Fitting a nanobody to a DUF721 domain-containing protein

How do you cover a surface where arginines, glutamates and greasy side chains sit side by side? Burying a charge costs it its water, yet hydrophobic groups pack best with the water gone. That is the problem posed by the helices and loops of our target, a DUF721 domain-containing protein from an Actinomycetes bacterium.

The target sequence: MGRDGLPPADARPSSRTSARTDRAEPVGSVLGELVRTRPWSEGMALGRLGRAWIEVVGERLAAECQPVRIQGSLLIVRASSAAWAAQVRFLAAEVARNANRLLRKEAIETVKVVVEVPR

Our starting nanobody, 123 residues long: QVQLVESGGGLVQAGGSLRLSCAASGSISSNNRMGWYRQAPGKERELVAAIASRGSTDYADSVKGRFTISRDNAKNTVYLQMNSLKPEDTAVYYCNFLQLGLGRFNSDDYDYWGKGTPVTVSS

Every structure and binding effect here is computed, and none is measured. Numbering runs sequentially along each chain, without an antibody scheme. At each step, a script makes one or more swaps in the parent, the best design so far.

We begin in CDR3 with p.Leu100His, replacing a leucine that rests against target Glu55, Arg101 and Leu102. Predicted binding is reduced, and the parent stays. No reliable pose emerges, but a polar ring may suit this partly greasy spot less well than leucine.

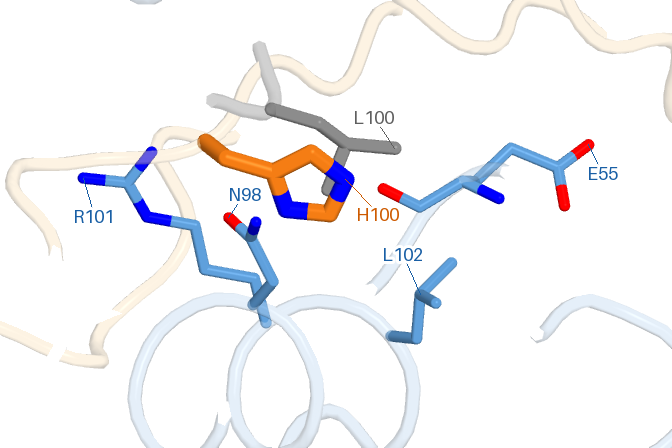
Here is p.Leu100His on the parent's pose, with the old side chain gray, the new one orange, and target Glu55, Asn98, Arg101 and Leu102 blue. Each close-up shows one of several predicted models, with close polar atoms joined by dashes; the text follows the consensus of the predictions, so the two can differ.

Next comes p.Arg54Lys + p.Leu98Tyr + p.Leu102Lys. In the parent, Arg54 touches target Ile54, Leu98 meets target Arg101 and Leu102, and the binder's own Leu102 lies on target Val57 and Glu94. The trio underperforms in silico and is dropped. With no trustworthy pose, we cannot assign blame, although adding positive charge near so many arginines could be costly.

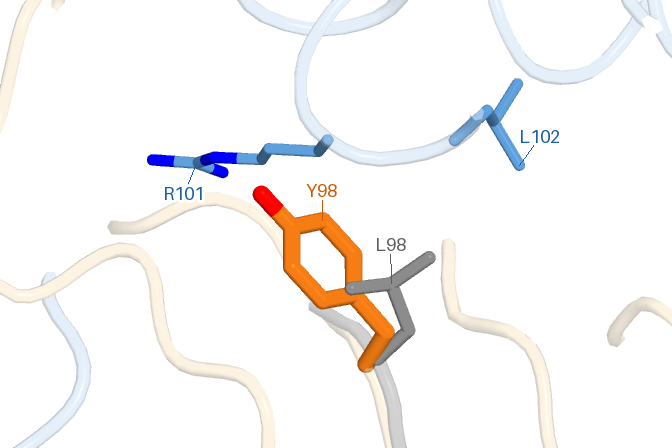
The p.Leu98Tyr swap is overlaid on the parent's pose beside target Arg101 and Leu102.

Now p.Asp109Asn neutralizes a CDR3 aspartate that has no regular partner. Predicted binding is improved, making this the new parent. Asn109 only grazes target Val27, but the nanobody shifts: its Glu46 pairs with target Arg36, while its Ser56 loses a hydrogen bond to target Glu55. The gain may be indirect, since the local contact explains little.

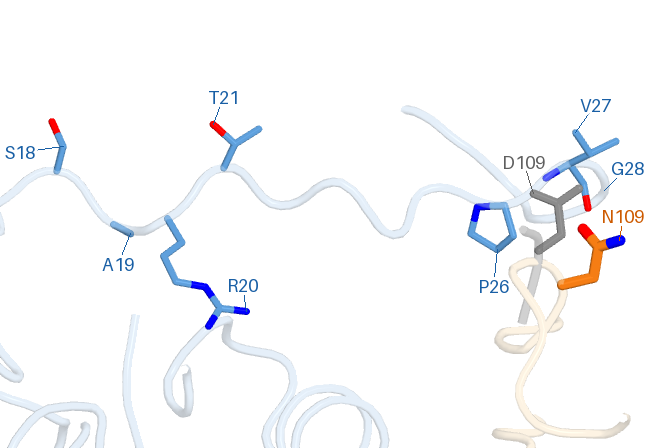
The p.Asp109Asn swap appears near target Pro26, Val27 and Gly28.

Nearby, p.Asp111Gln changes an aspartate that forms a salt bridge with target Arg104. This is predicted to be very harmful, and we keep the parent. No dependable pose is found. Glutamine is both neutral and longer, so either charge or fit could be responsible.

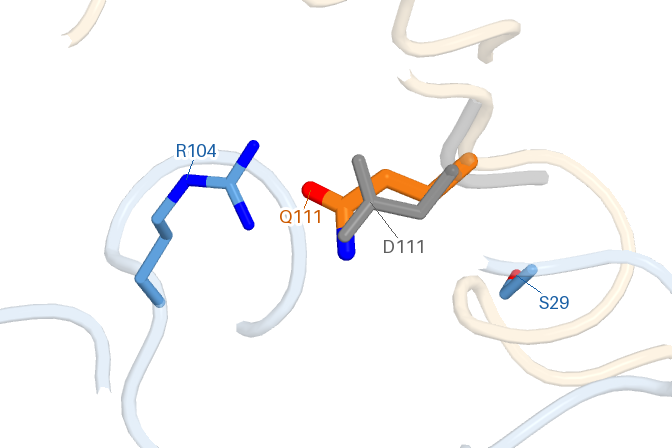
On the parent's pose, p.Asp111Gln is drawn with target Ser29 and Arg104.

In CDR1, p.Asn31Phe replaces an asparagine lying against target Glu55. Predicted binding is essentially unchanged, so the parent stands. The ring settles on target Gly58 and binder Gly101 gains a backbone hydrogen bond to target Asn98, but binder Arg54 lets go of target Ile54 and Glu55. Gains and losses may cancel.

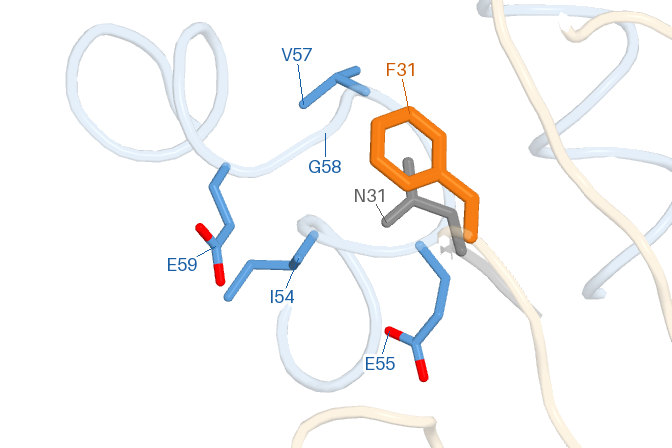
The p.Asn31Phe swap is shown with target Ile54, Glu55 and Gly58.

With p.Asp111Asn we return to the aspartate paired with target Arg104. The swap is expected to reduce affinity sharply and is discarded, again without a credible pose. Asparagine is almost the same size as aspartate, so the two amides together point to charge as what matters.

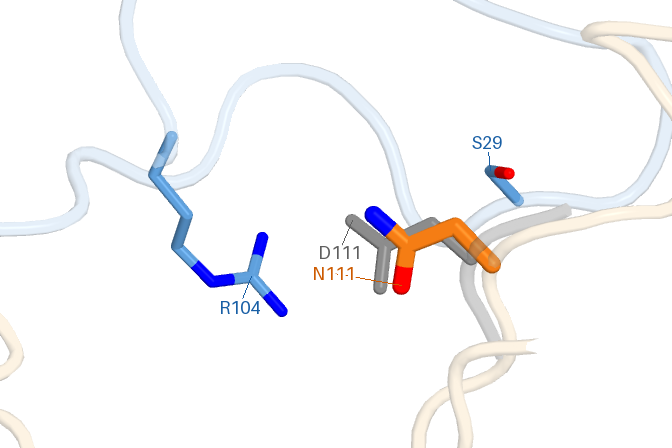
Target Ser29 and Arg104 accompany p.Asp111Asn, placed on the parent's pose.

The next step is p.Asn31Gly + p.Arg33Tyr + p.Asp108Thr. Binder Asn31 touches target Glu55, Arg33 sits near the like charge of target Arg104, and Asp108 has no stable contact. The combination outperforms the parent in silico by a wide margin and takes its place. Tyr33 packs against target Leu102, while Gly31 and Thr108 merely brush the target. In the shifted pose, binder Ser53 and Gly101 gain backbone hydrogen bonds to target Glu55 and Asn98, respectively. Relief of repulsion is plausible, but this step cannot separate the swaps.

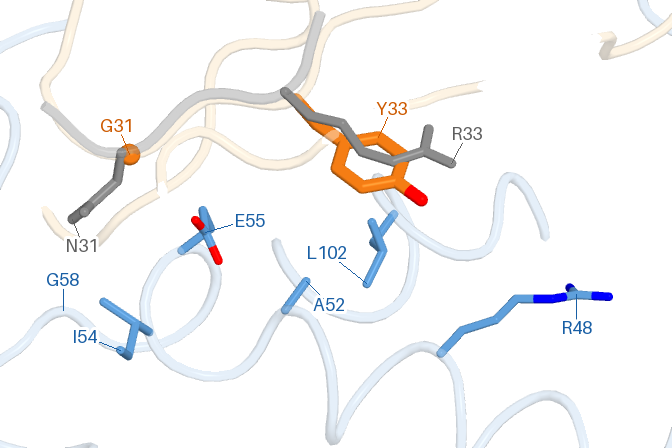
The p.Asn31Gly + p.Arg33Tyr swaps are seen with target Ala52, Glu55 and Leu102.

Then p.Tyr33Val shrinks the side chain resting on target Leu102. Predicted binding is greatly reduced, so tyrosine stays. Valine makes no lasting contact, and the bond from binder Gly101 to target Asn98 disappears as the pose moves. Being hydrophobic is apparently insufficient without reach.

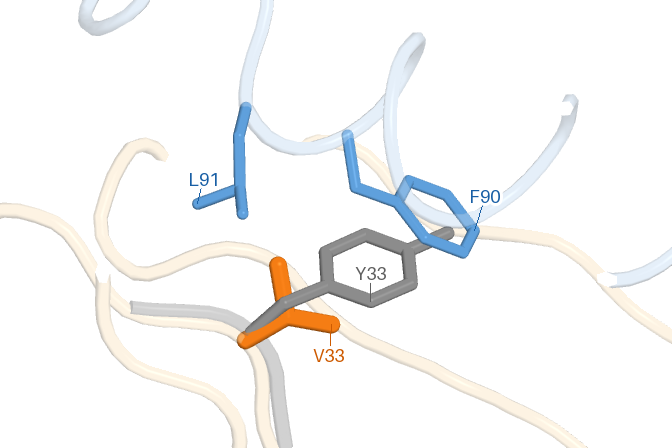
For p.Tyr33Val, the parent is laid onto the new pose, with target Phe90 and Leu91 drawn.

What about p.Tyr33Arg, which returns that same neighbor of target Leu102 to its original identity? It underperforms badly in silico and is set aside. Arginine does reach the leucine, but brings its charge close to target Arg38. This isolated reversal suggests that tyrosine supplied much of the earlier gain, by packing without repulsion.

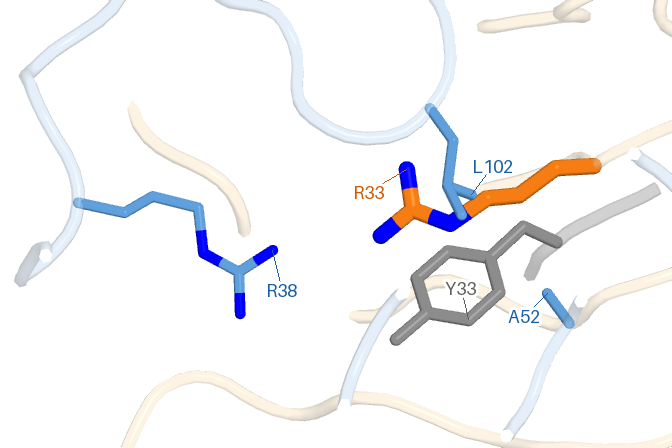
The p.Tyr33Arg swap sits among target Arg38, Ala52 and Leu102.

Consider p.Tyr33Trp + p.Leu100Ile + p.Leu102Met. Beforehand, Tyr33 touches target Leu102, Leu100 touches target Glu55, Asn98 and Arg101, and binder Leu102 touches target Val57 and Glu94. The set is predicted to be strongly harmful and goes no further. All the replacements still pack, with tryptophan adding target Ala52 and methionine target Leu91, but framework contacts with target Val35 and Arg36 are lost. The new shapes may dislodge the framework, though no single swap can be blamed.

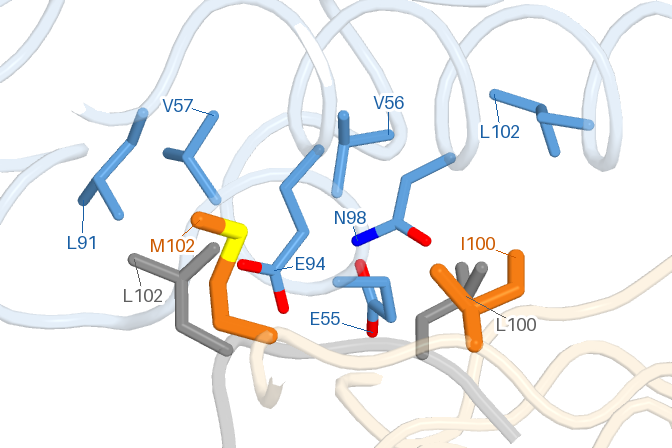
The p.Leu100Ile + p.Leu102Met swaps are pictured with target Glu55, Val57, Leu91, Glu94, Asn98 and Leu102.

Back in CDR1, p.Ser29Asn alters a serine with no consistent target contact. The swap is predicted to be harmless but offers no advantage, so the parent remains. Although the pose shifts, asparagine finds no partner either, probably because this position lies outside the interface.

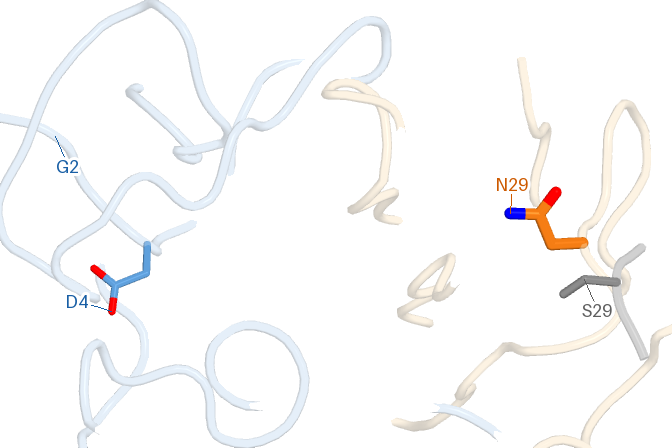
The p.Ser29Asn swap is drawn with target Gly2 and Asp4.

We move to p.Ser27Thr + p.Ser53Met + p.Gly101Asp. Binder Ser27 is unengaged, Ser53 bonds to target Glu55 through backbone and side chain, and Gly101 bonds to target Asn98 through its backbone. The set is expected to reduce affinity and is not kept. Thr27 stays unengaged, Met53 retains only the backbone bond, and Asp101 scarcely meets the asparagine. Losing either the hydroxyl or glycine's flexibility could explain it.

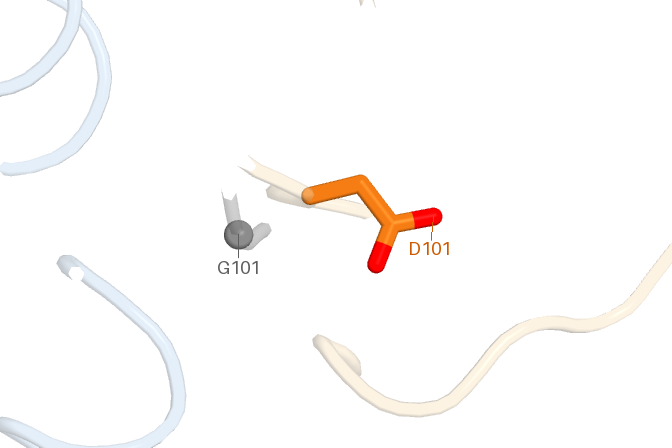
For p.Gly101Asp, the parent is laid onto the new pose, with no target residue near enough to draw.

In CDR3, p.Tyr110Asp replaces a ring that leans on target Arg101. This is expected to enhance affinity, and the variant becomes the parent. Asp110 forms salt bridges with target Arg97 and Arg101, and after a shift, binder Tyr33 also reaches target Ala52 and Glu55. Pairing charges seems to outweigh the lost packing.

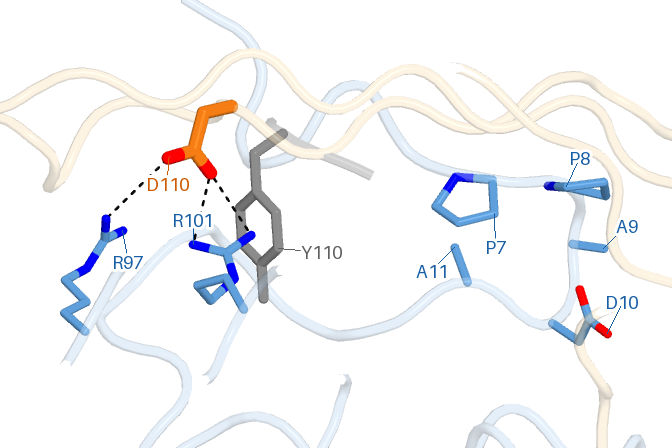
The p.Tyr110Asp swap appears with target Asp10, Arg97 and Arg101.

Next, p.Asn106Gln lengthens a side chain that lies on target Arg97 and hydrogen-bonds to target Asn98. Predicted binding is about the same, and we stay with the parent. Glutamine holds neither contact, suggesting that they contribute little.

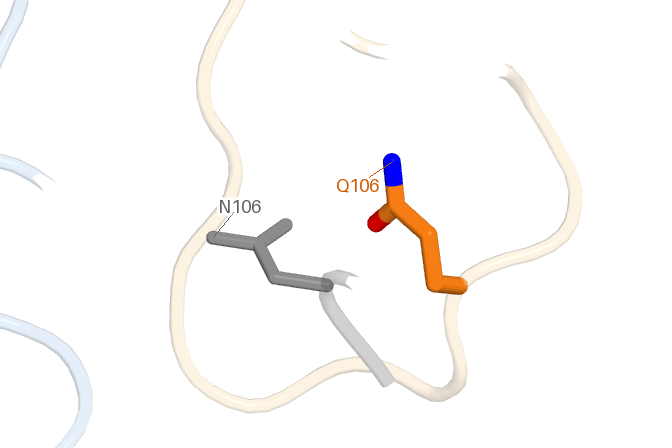
The view of p.Asn106Gln lays the parent onto the new pose, and no target residue is within drawing range.

Over in CDR2, p.Asp58Gln removes the carboxylate bridging target Arg38 and Arg48. Predicted binding is severely reduced, so aspartate is retained. There is no convincing pose to inspect, but a neutral amide presumably cannot satisfy these arginines as an acid does.

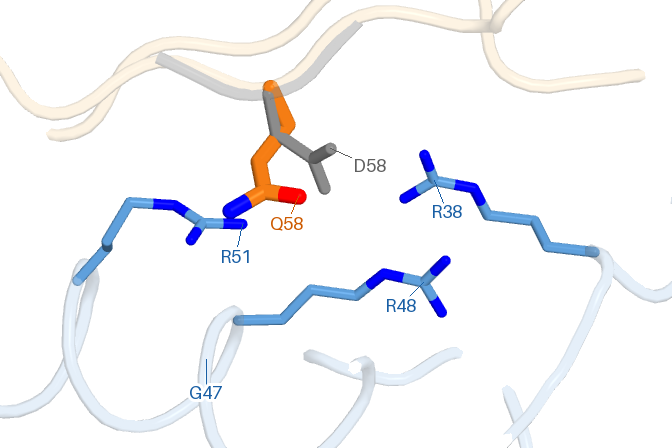
Set on the parent's pose, p.Asp58Gln is shown with target Arg38, Arg48 and Arg51.

With p.Thr108Leu, we change a CDR3 threonine that now has no persistent contact. Predicted binding is effectively unchanged, and threonine carries on. The pose moves, yet leucine finds no steady partner, so its added hydrophobic surface probably goes unused.

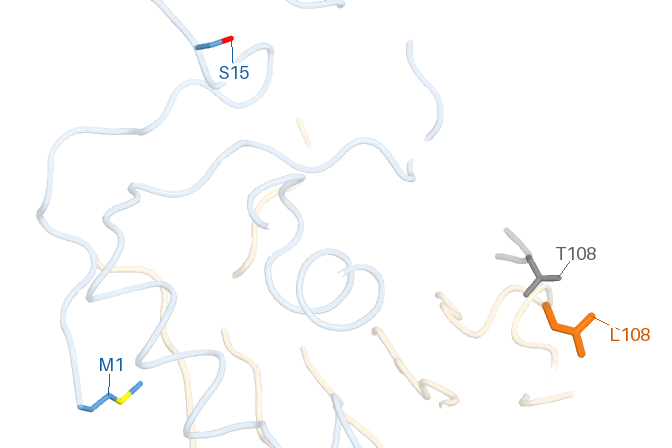
The p.Thr108Leu swap is seen with target Met1 and Ser15.

Now take p.Ser107Glu + p.Asp111Ala + p.Tyr112Phe. Of the binder residues replaced, only Asp111 has a regular partner, target Arg104. The variant falls far below the parent in silico and is rejected, with no reliable pose. Losing the salt bridge fits both earlier swaps at 111, though the other changes may contribute.

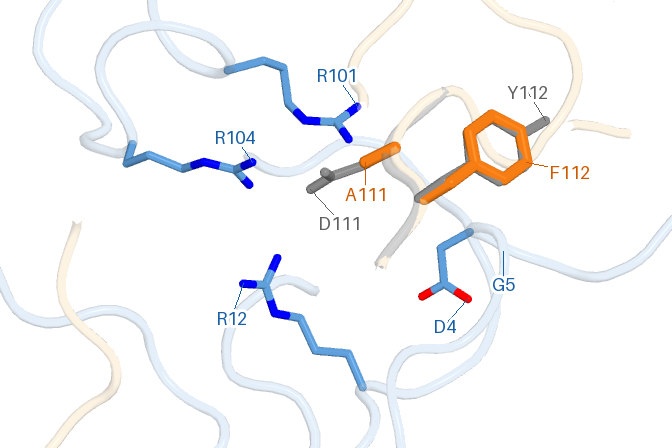
The p.Asp111Ala + p.Tyr112Phe swaps are overlaid on the parent's pose with target Arg12, Arg101 and Arg104.

The best design overall carries p.Asn31Gly + p.Arg33Tyr + p.Asp108Thr + p.Asp109Asn + p.Tyr110Asp. Its interface is modelled with confidence, and its predicted binding is greatly improved over the start.

Its sequence: QVQLVESGGGLVQAGGSLRLSCAASGSISSGNYMGWYRQAPGKERELVAAIASRGSTDYADSVKGRFTISRDNAKNTVYLQMNSLKPEDTAVYYCNFLQLGLGRFNSTNDDYWGKGTPVTVSS

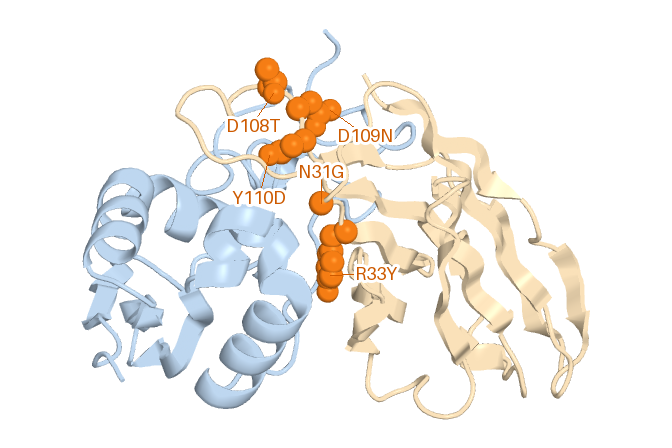
The whole complex shows the target in pale blue, the binder in pale orange, and side chains differing from the start as orange spheres.

So what does this target want? The predictions favor acids placed against its arginines: binder Asp58 against Arg38 and Arg48, Asp110 against Arg97 and Arg101, and Asp111 against Arg104. Placement matters, since neutralizing the unpaired binder Asp109 is predicted to help. At binder position 33 they favor tyrosine, which is neutral and long enough to cover target Ala52, Glu55 and Leu102.

They also support keeping binder Leu100 against target Asn98 and Arg101. Binder Ser53, Gly101 and Leu102 look worth preserving, though they were changed only in groups, as do the framework contacts with target Val35 and Arg36. Binder positions 29, 31, 106 and 108 appear tolerant of the swaps tried. What the predictions warn against is neutralizing binder Asp58 or Asp111, putting histidine at 100, or giving position 33 a short or positively charged side chain.